Client: The target is bacterial NADPH-dependent 7-cyano-7-deazaguanine reductase: MVEAEGRRYPFASVEALTPEVLETFPFEYAGREALVEITTDEFTAVCPYSGLPDFGTLTVRYLPAGSCIELKSFKYYLTSFRNVGIYQEHAAPRILDDLVACCAPPWMEVVLDYRLRGGIHTVVTVSHGRR

The starting nanobody, numbered sequentially like the target, is: QVQLQESGGGLVQPGGSLRLSCAASGFTFEDYKMSWVRQAPGEGREWVSSIHGGNGVAYYADSVKGRFTIARDNVKNTLYLLMDSLKSDDTAVYYCAKRGFGAPGYDEFDYWGQGTQVTVSS

Backbone model:
């Protein structure tokens, strides 16, 4: 048996995610439509099936009404995924729900564009509200 | 300037209830997450609960889940903590807290009030 093929790394459940660390600050231009786009290629979480990491590019686009997402807290929130087992199809909806809870935007879209794994490319797109 | 003023603490028996209030001024209250933090004698500060300004989604420390309820009134700029089924371990000074822009994490808050004492004893 080759040593790598049987190896399993431990991972945490979704209860280890920290949406409570998210912060917001006021959007000072009431009535003005602004499209905010936040992108990071550093997203990672654990595939609960294989125990191996998934890597992806996360894009969040939203229209602020009263509040904007504070980016340092968002970085910490995303970092809480690094050891959490969550399916590729579930991470983007969870991120969307947590961000909507903190800032209640009229519209938000989350896209997770995963790196190739086993010859398969997965992109998950979810949205809240209407644009 | 940000001002936070807690009230509603007191002495209660185990199993009792209290309602804490925090009057807030000097900032756009509804746009910020608000938190309760407590400090027991000789201990560090412990995060208790937070509530977002957006959908009003609330989060609780495991030690208080199911017993405490956080709420906010964005018209009156007031934060509340309803504490039920109080235990001796809940004895602490309770602070209303908020962050500015630069201090992520539970344990670091930019602003808090003077605190209100809650004492649970038989």
């Amino acid at each position: 048996m080759v040593e790598a093929e049987g190896r399993r790394y431990p991972f945490a459940s979704v209860e280890a995610l920290t949406p409570e660390v998210l912060e917001t600050f006021p959007f000072e231009y009431a009535g003005r439509e602004a499209l905010v786009e936040i992108t990071t290629d550093e997203f990672t979480a654990v595939c609960p099936y294989s125990g191996l990491p998934d890597f992806g590019t996360l894009t969040v686009r939203y229209l602020p009404a009263g509040s904007c997402i504070e980016l340092k807290s968002f970085k910490y929130y995303l970092t809480s995924f690094r050891n959490v087992g969550i399916y590729q199809e579930h991470a983007a909806p969870r991120i969307l729900d947590d961000l909507v809870a903190c800032c209640a935007p009229p519209w938000m879209e989350v896209v997770l564009d995963y790196r190739l794994r086993g010859g398969i490319h997965t992109v998950v797109t979810v949205s809240h509200g209407r644009r | 300037q940000v001002q936070l003023q807690e009230s509603g603490g007191g002495l209660v028996q185990p199993g009792g209830s209290l309602r804490l209030s925090c009057a807030a001024s000097g900032f756009t209250f509804e746009d910020y997450k608000m938190s309760w933090v407590r400090q027991a004698p000789g201990e560090g500060r412990e995060w208790v609960s937070s509530i977002h300004g957006g959908n009003g989604v609330a989060y609780y420390a495991d030690s208080v889940k199911g017993r405490f309820t956080i709420a906010r009134d964005n018209v009156k700029n007031t934060l509340y903590l309803l504490m039920d089924s109080l235990k001796s371990d809940d004895t602490a000074v309770y602070y209303c807290a908020k962050r500015g822009f630069g201090a992520p994490g539970y344990d670091e808050f930019d602003y808090w009030g003077q605190g209100t004492q809650v004492t649970v004893s038989s």

Consultant: The structures and effects here are computed predictions, and real binding may differ.

Client: Should I expect Y32M with H52I to leave binding intact, or alter it?

Consultant: Alter it, much for the worse in the prediction. In the starting binder, Tyr32 rests against target Pro26, and His52 sits among target Leu22, Ala101 and Cys102. The variant cannot be placed reliably. Losing the rings may spoil the fit, but neither change can be blamed alone. The start remains the working design.

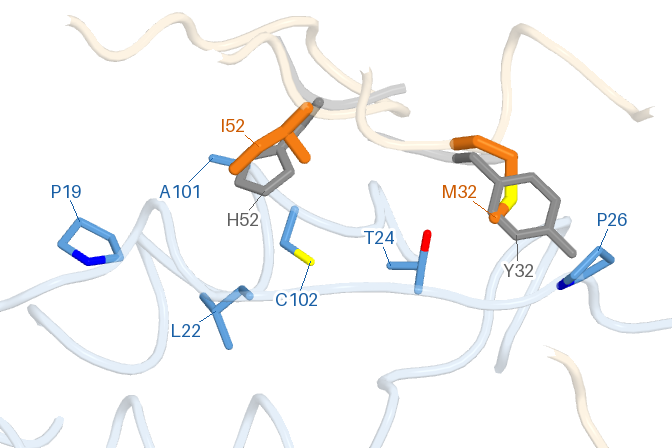
H52I and Y32M near target Leu22, Pro26 and Cys102, with old side chains gray, new ones orange and target residues blue. Each close-up shows one of several predicted models, with close polar atoms joined by dashes; only those that persist from model to model count as bonds in the text.

Client: True or false: the D31G, N55T variant would outperform the working design.

Consultant: True, it is predicted to bind better, and both changes carry forward. Binder Gly31 loses contact with target Pro26 but keeps its backbone hydrogen bond to Thr24, which needs no side chain. Binder Thr55 gives up a bond to target Val100, still bonds to the Ala101 backbone, and reaches Cys103 and Ala104, perhaps helped by its methyl group. Binder Thr28 and Tyr32 gain contacts with target Pro26 and Phe25 respectively, while binder Pro104 leaves target Tyr76.

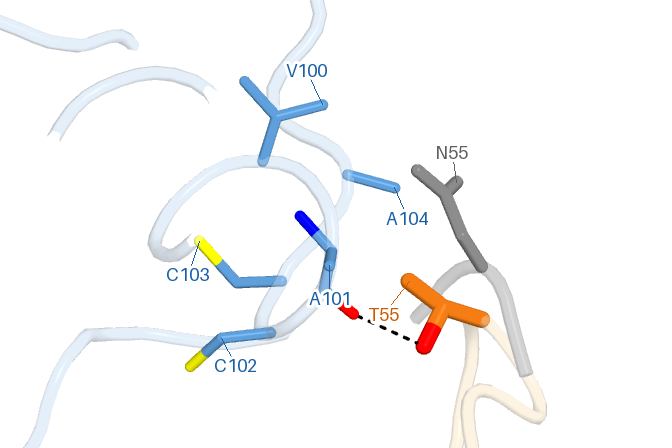
N55T beside target Val100, Ala101, Cys103 and Ala104.

Client: Is the G31R, V57P, A103I, Y106N variant a poorer binder than the working design?

Consultant: Yes, far poorer as modelled. Binder Arg31 trades the bond to target Thr24 for one to the Gly66 backbone and contact with Pro26. Pro57 meets target Ala101 as valine does, and binder positions 103 and 106 have no lasting contact before or after. The nanobody shifts, losing its Thr55 hydrogen bond and the new Thr28 and Tyr32 contacts, which may outweigh anything arginine adds.

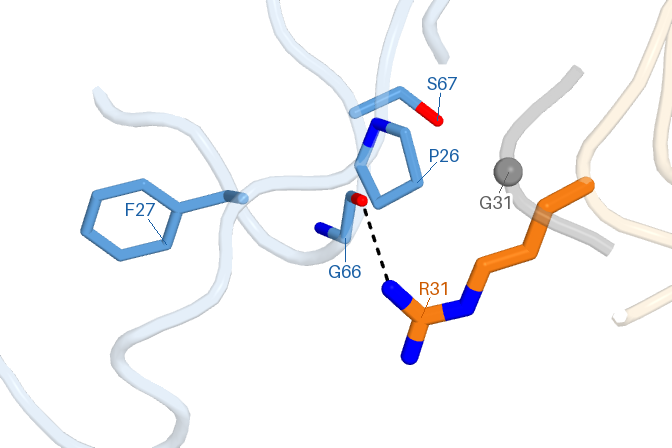
G31R with target Pro26, Phe27, Gly66 and Ser67.

Client: Would G31Y, Y32P, Y59K and R99S together be expected to raise or lower binding?

Consultant: Lower it sharply, most likely, and no dependable complex emerges. The changes remove the binder's Tyr32 ring from target Phe25 and Pro26, its Tyr59 ring from target Pro19 and Glu20, and its Arg99 salt bridge to target Glu23. Any of these could matter, as could the bulk replacing Gly31.

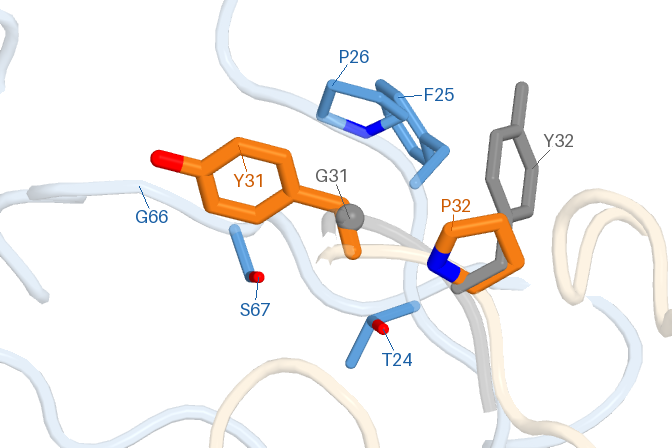
G31Y and Y32P laid onto the working design's pose, near target Thr24, Phe25 and Pro26.

Client: Is the V57L, Y59I variant worse at binding than the working design?

Consultant: Yes, it is predicted to be much worse, with no trustworthy placement. In the working design, Val57 touches target Ala101, and Tyr59 lies against target Pro19 and Glu20. Aromatic rings often sit well on proline, so branched isoleucine may be a poor substitute, though the longer leucine could also be responsible.

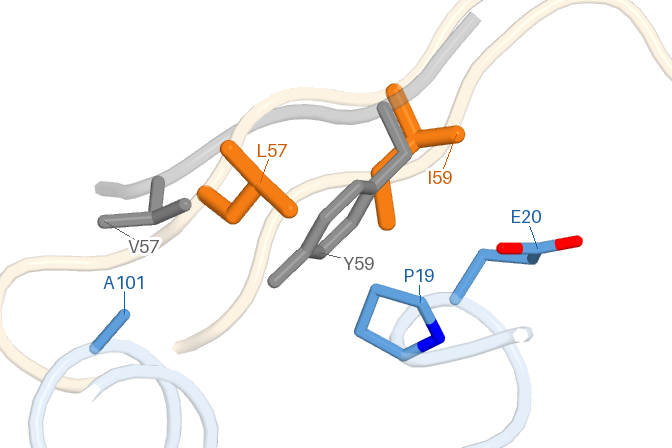
Y59I and V57L beside target Pro19, Glu20 and Ala101.

Client: Should I expect Y32S with A103S to leave binding intact, or alter it?

Consultant: Expect a large drop. Binder Ser32 holds neither target Phe25 nor Pro26, and Ser103 only grazes target Lys72. The nanobody moves, losing its Thr28 contact and the backbone bond from Gly31 to target Thr24. The tyrosine plausibly steadies this whole loop, CDR1, although it is not changed alone.

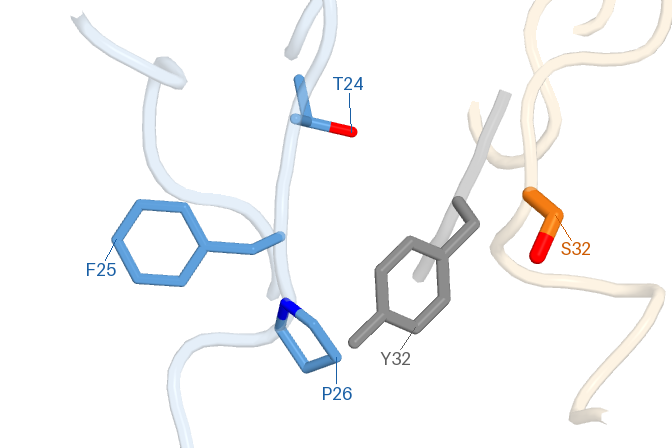
Y32S with target Thr24, Phe25 and Pro26.

Client: True or false: the G31R, A103F variant would bind better than the working design.

Consultant: False, it is computed to underperform. Binder Arg31 loses the backbone bond to target Thr24 and merely brushes the nearby surface, while Phe103 finds no steady partner. Binder Thr28, Tyr32 and Thr55 also lose their respective contacts with target Pro26, Phe25 and Cys103. Both Arg31 variants disturb CDR1, suggesting that this long side chain fits poorly.

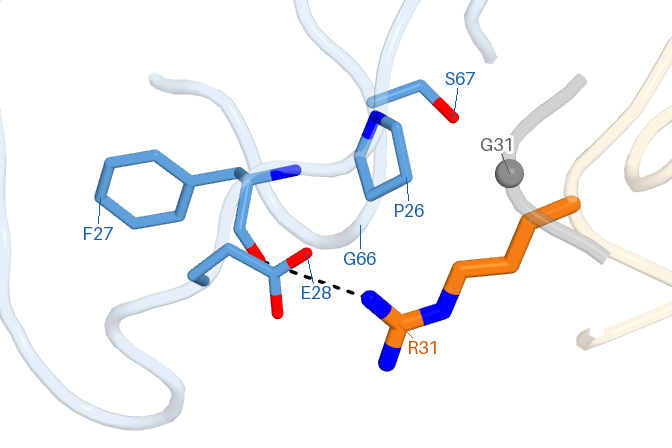
G31R near target Pro26, Phe27, Glu28, Gly66 and Ser67.

Client: Is the T28V, K33R, H52L, Y106T variant a poorer binder?

Consultant: Yes, a far poorer one by prediction, with no convincing bound arrangement. In the working design, Lys33 forms a salt bridge with target Glu23 and hydrogen bonds to the Glu20 and Leu22 backbones. Arginine keeps the charge, but its broad, flat tip may not suit that geometry. The binder residues touching target Pro26 and Cys102 change too, so the cause stays open.

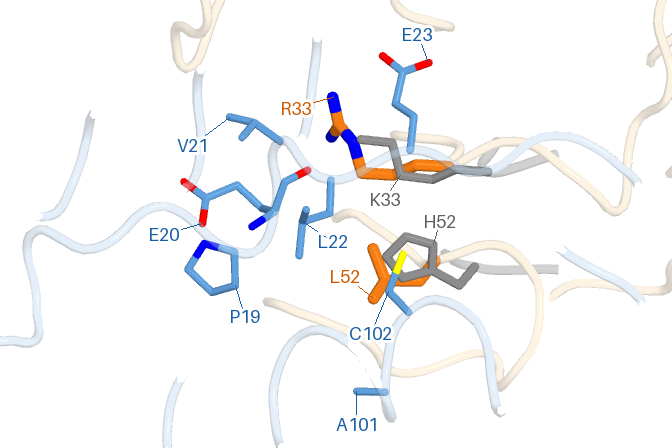
K33R and H52L with target Glu20, Leu22, Glu23 and Cys102.

Client: Relative to the working design, would T55Y with A103Y raise or lower binding?

Consultant: Raise it, the prediction says, so this becomes the working design. Binder Tyr55 keeps only the contact with target Ala104, and binder Tyr103, like the alanine, has no stable contact. The nanobody repositions, and its His52 gains a hydrogen bond to the target's Cys102 backbone. That may help, but the contacts do not clearly explain the gain.

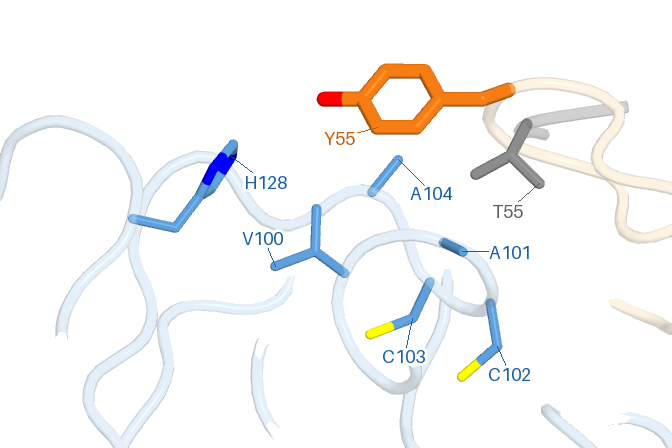
T55Y near target Ala101, Cys102, Ala104 and His128.

Client: Is the G31I, Y55T variant worse at binding?

Consultant: Yes, it is modelled as worse. Binder Ile31 keeps the bond to target Thr24 and adds contacts with Pro26 and Ser67. Binder Thr55 bonds to target Ala101 again, and His52 to the target's Pro19 backbone. But the nanobody shifts, parting its Thr28 from target Pro26, its Tyr32 from Phe25 and its Lys33 from Leu22. Those losses may exceed the gains.

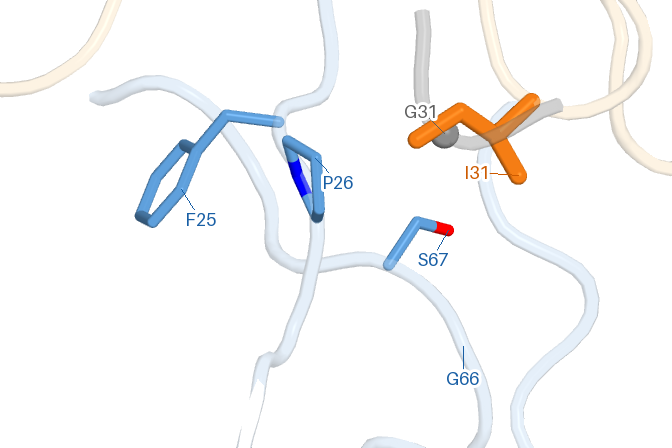
G31I beside target Phe25, Pro26, Gly66 and Ser67.

Client: Should I expect Y55M with Y59M to preserve binding, or alter it?

Consultant: Alter it, with a steep predicted loss and no reliable placement. Flexible methionines replace the binder's rings against target Ala104 and against Pro19 and Glu20. Position 55 manages without a ring elsewhere, whereas every variant lacking Tyr59 fares badly. That points toward Tyr59 without isolating it.

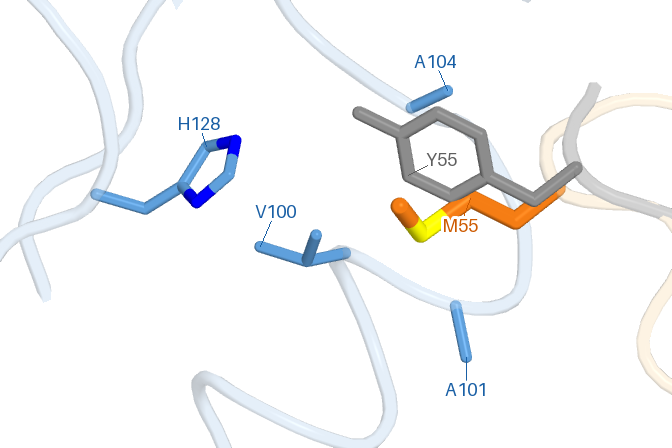
Y55M with target Val100, Ala101, Ala104 and His128.

Client: True or false: the G31A, H52F, Y55T, Y103G variant would outperform the working design.

Consultant: True, its predicted binding is better, and all four changes are kept. Binder Ala31 retains the bond to target Thr24 and adds contact with Pro26. Phe52 gives up histidine's hydrogen bond but nestles against target Leu22 as well as Cys102, both suited to a nonpolar ring. Thr55 regains its bond to the target's Ala101 backbone. Gly103 only skims target Lys72 and Tyr76, yet its flexibility may help the CDR3 loop settle: binder Gly102 now makes a backbone bond to target Glu70, and Pro104 meets target Tyr76.

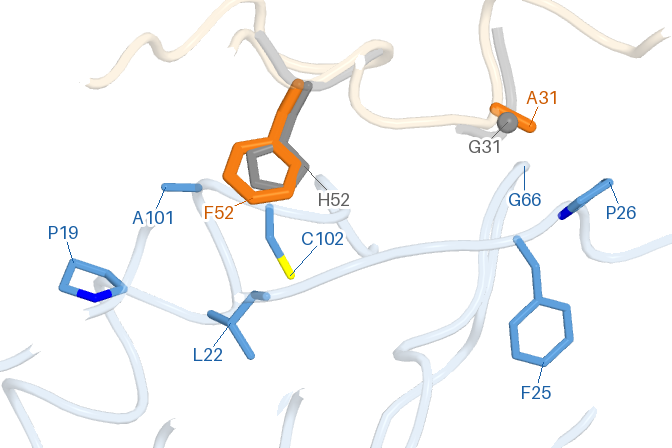
G31A and H52F near target Leu22, Pro26 and Cys102.

Client: Is the F52H, F101W variant a poorer binder than this working design?

Consultant: Yes, it is expected to be poorer. Binder His52 touches target Leu22 and Cys102 just as phenylalanine does, but is more polar. Binder Phe101 rests against target Glu70, which the larger tryptophan hardly contacts. Either difference could account for the decline.

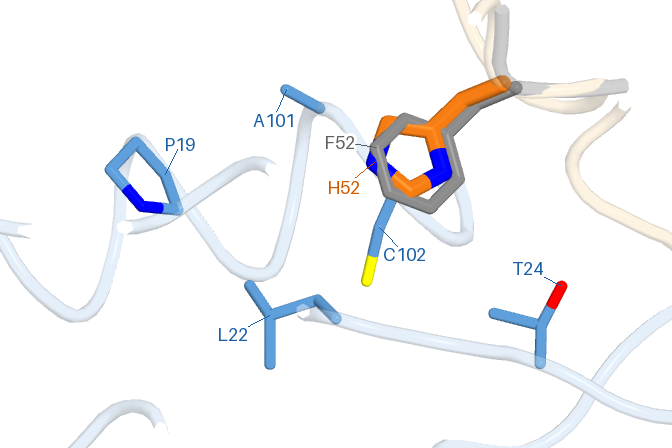
F52H beside target Leu22, Ala101 and Cys102.

Client: Would R99K with G103Q be expected to raise or lower binding?

Consultant: Lower it, according to the prediction. Binder Lys99 preserves arginine's contact with target Glu23, and Gln103 only brushes target Lys72. Binder Gly102 loses its bond to target Glu70, and Pro104 its contact with target Tyr76. This fits the idea that glycine at 103 helps position its neighbours, though lysine may contribute.

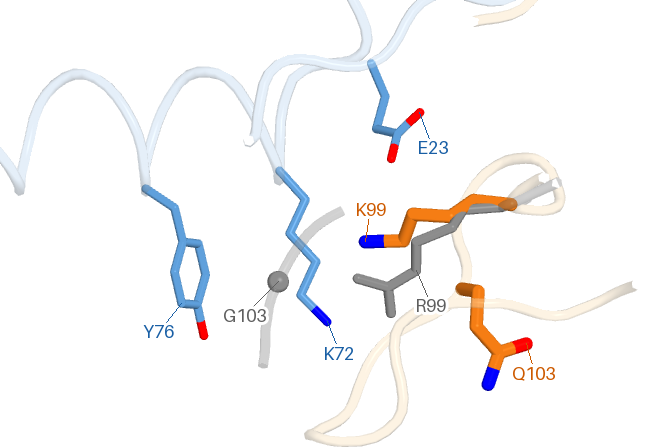
R99K and G103Q with target Glu23, Lys72 and Tyr76.

Client: Is the K33N, F101A variant worse at binding?

Consultant: Yes, far worse as computed. Neutral, shorter Asn33 keeps the bond to the target's Leu22 backbone but loses the Glu20 bond and the Glu23 salt bridge. Binder Ala101 no longer reaches target Glu70. Binder Arg99 forms its own salt bridge with target Glu23, and Phe52 gains contact with target Ala101, but these apparently do not compensate.

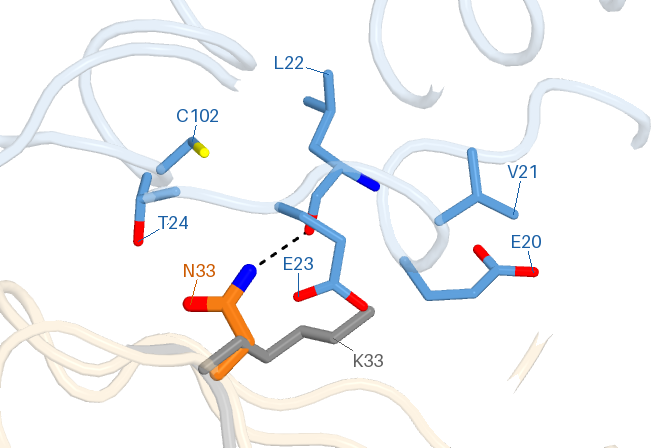
K33N near target Glu20, Leu22 and Glu23.

Client: Should I expect F52H, G103S, P104A and F109Y to leave binding intact, or alter it?

Consultant: Expect it to be much weaker. Binder His52 still meets target Leu22 and Cys102, while Ser103 and Tyr109 make no lasting contact. Binder Ala104 lacks proline's contact with target Tyr76 and just grazes Lys72, and the bond from Gly102 to target Glu70 disappears. Binder Arg99 gains a salt bridge to target Glu23 and Phe101 touches target Phe25, so CDR3 may be settling in a less favorable way.

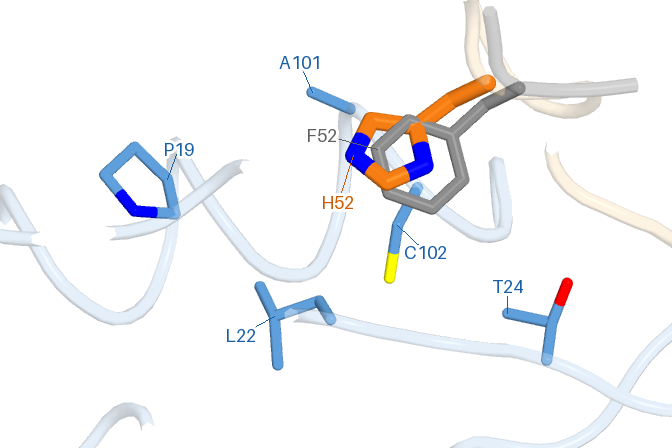
F52H with target Pro19, Leu22 and Cys102.

Client: Which design comes out best overall?

Consultant: The one carrying D31A, H52F, N55T and A103G relative to the start. It is predicted to bind far better than the start, with a confidently modelled interface: QVQLQESGGGLVQPGGSLRLSCAASGFTFEAYKMSWVRQAPGEGREWVSSIFGGTGVAYYADSVKGRFTIARDNVKNTLYLLMDSLKSDDTAVYYCAKRGFGGPGYDEFDYWGQGTQVTVSS

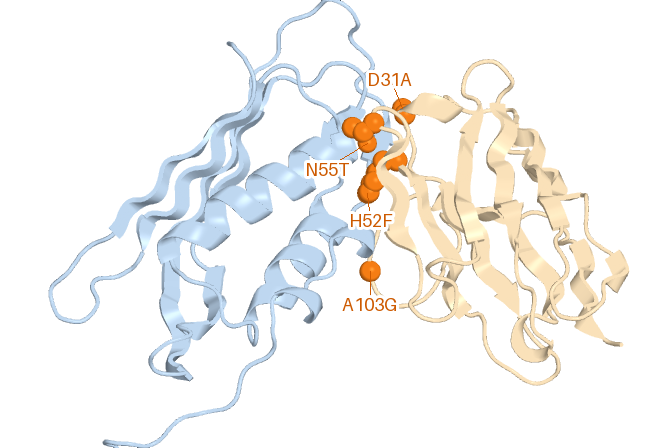
The whole final complex, with the target pale blue, the binder pale orange and side chains that differ from the start as orange spheres.

Client: What does this target want from a binder?

Consultant: The changes all come in groups, so individual preferences are inferences. Along the target's stretch from Pro19 to Pro26, the predictions favor lysine at binder position 33 for Glu23 and the nearby backbone, tyrosine at 32 for Phe25 and Pro26, and tyrosine at 59 for Pro19 and Glu20. A small residue at 31 preserves the backbone bond to target Thr24, with binder Thr28, Trp47 and Arg99 adding supporting contacts.

They also favor a nonpolar ring at binder position 52 against target Leu22 and Cys102. Binder Thr55 and Val57 cover target Ala101, though tyrosine is also accommodated at 55. In CDR3, the favored combination is Phe101, Gly102, Gly103 and Pro104, which engages target Glu70 and Tyr76.

The predictions argue against bulky side chains at binder position 31, against replacing Tyr32, Lys33, Tyr59 or Phe101, against branched aliphatic residues at 52, and against new contacts that come at the cost of the CDR1 fit.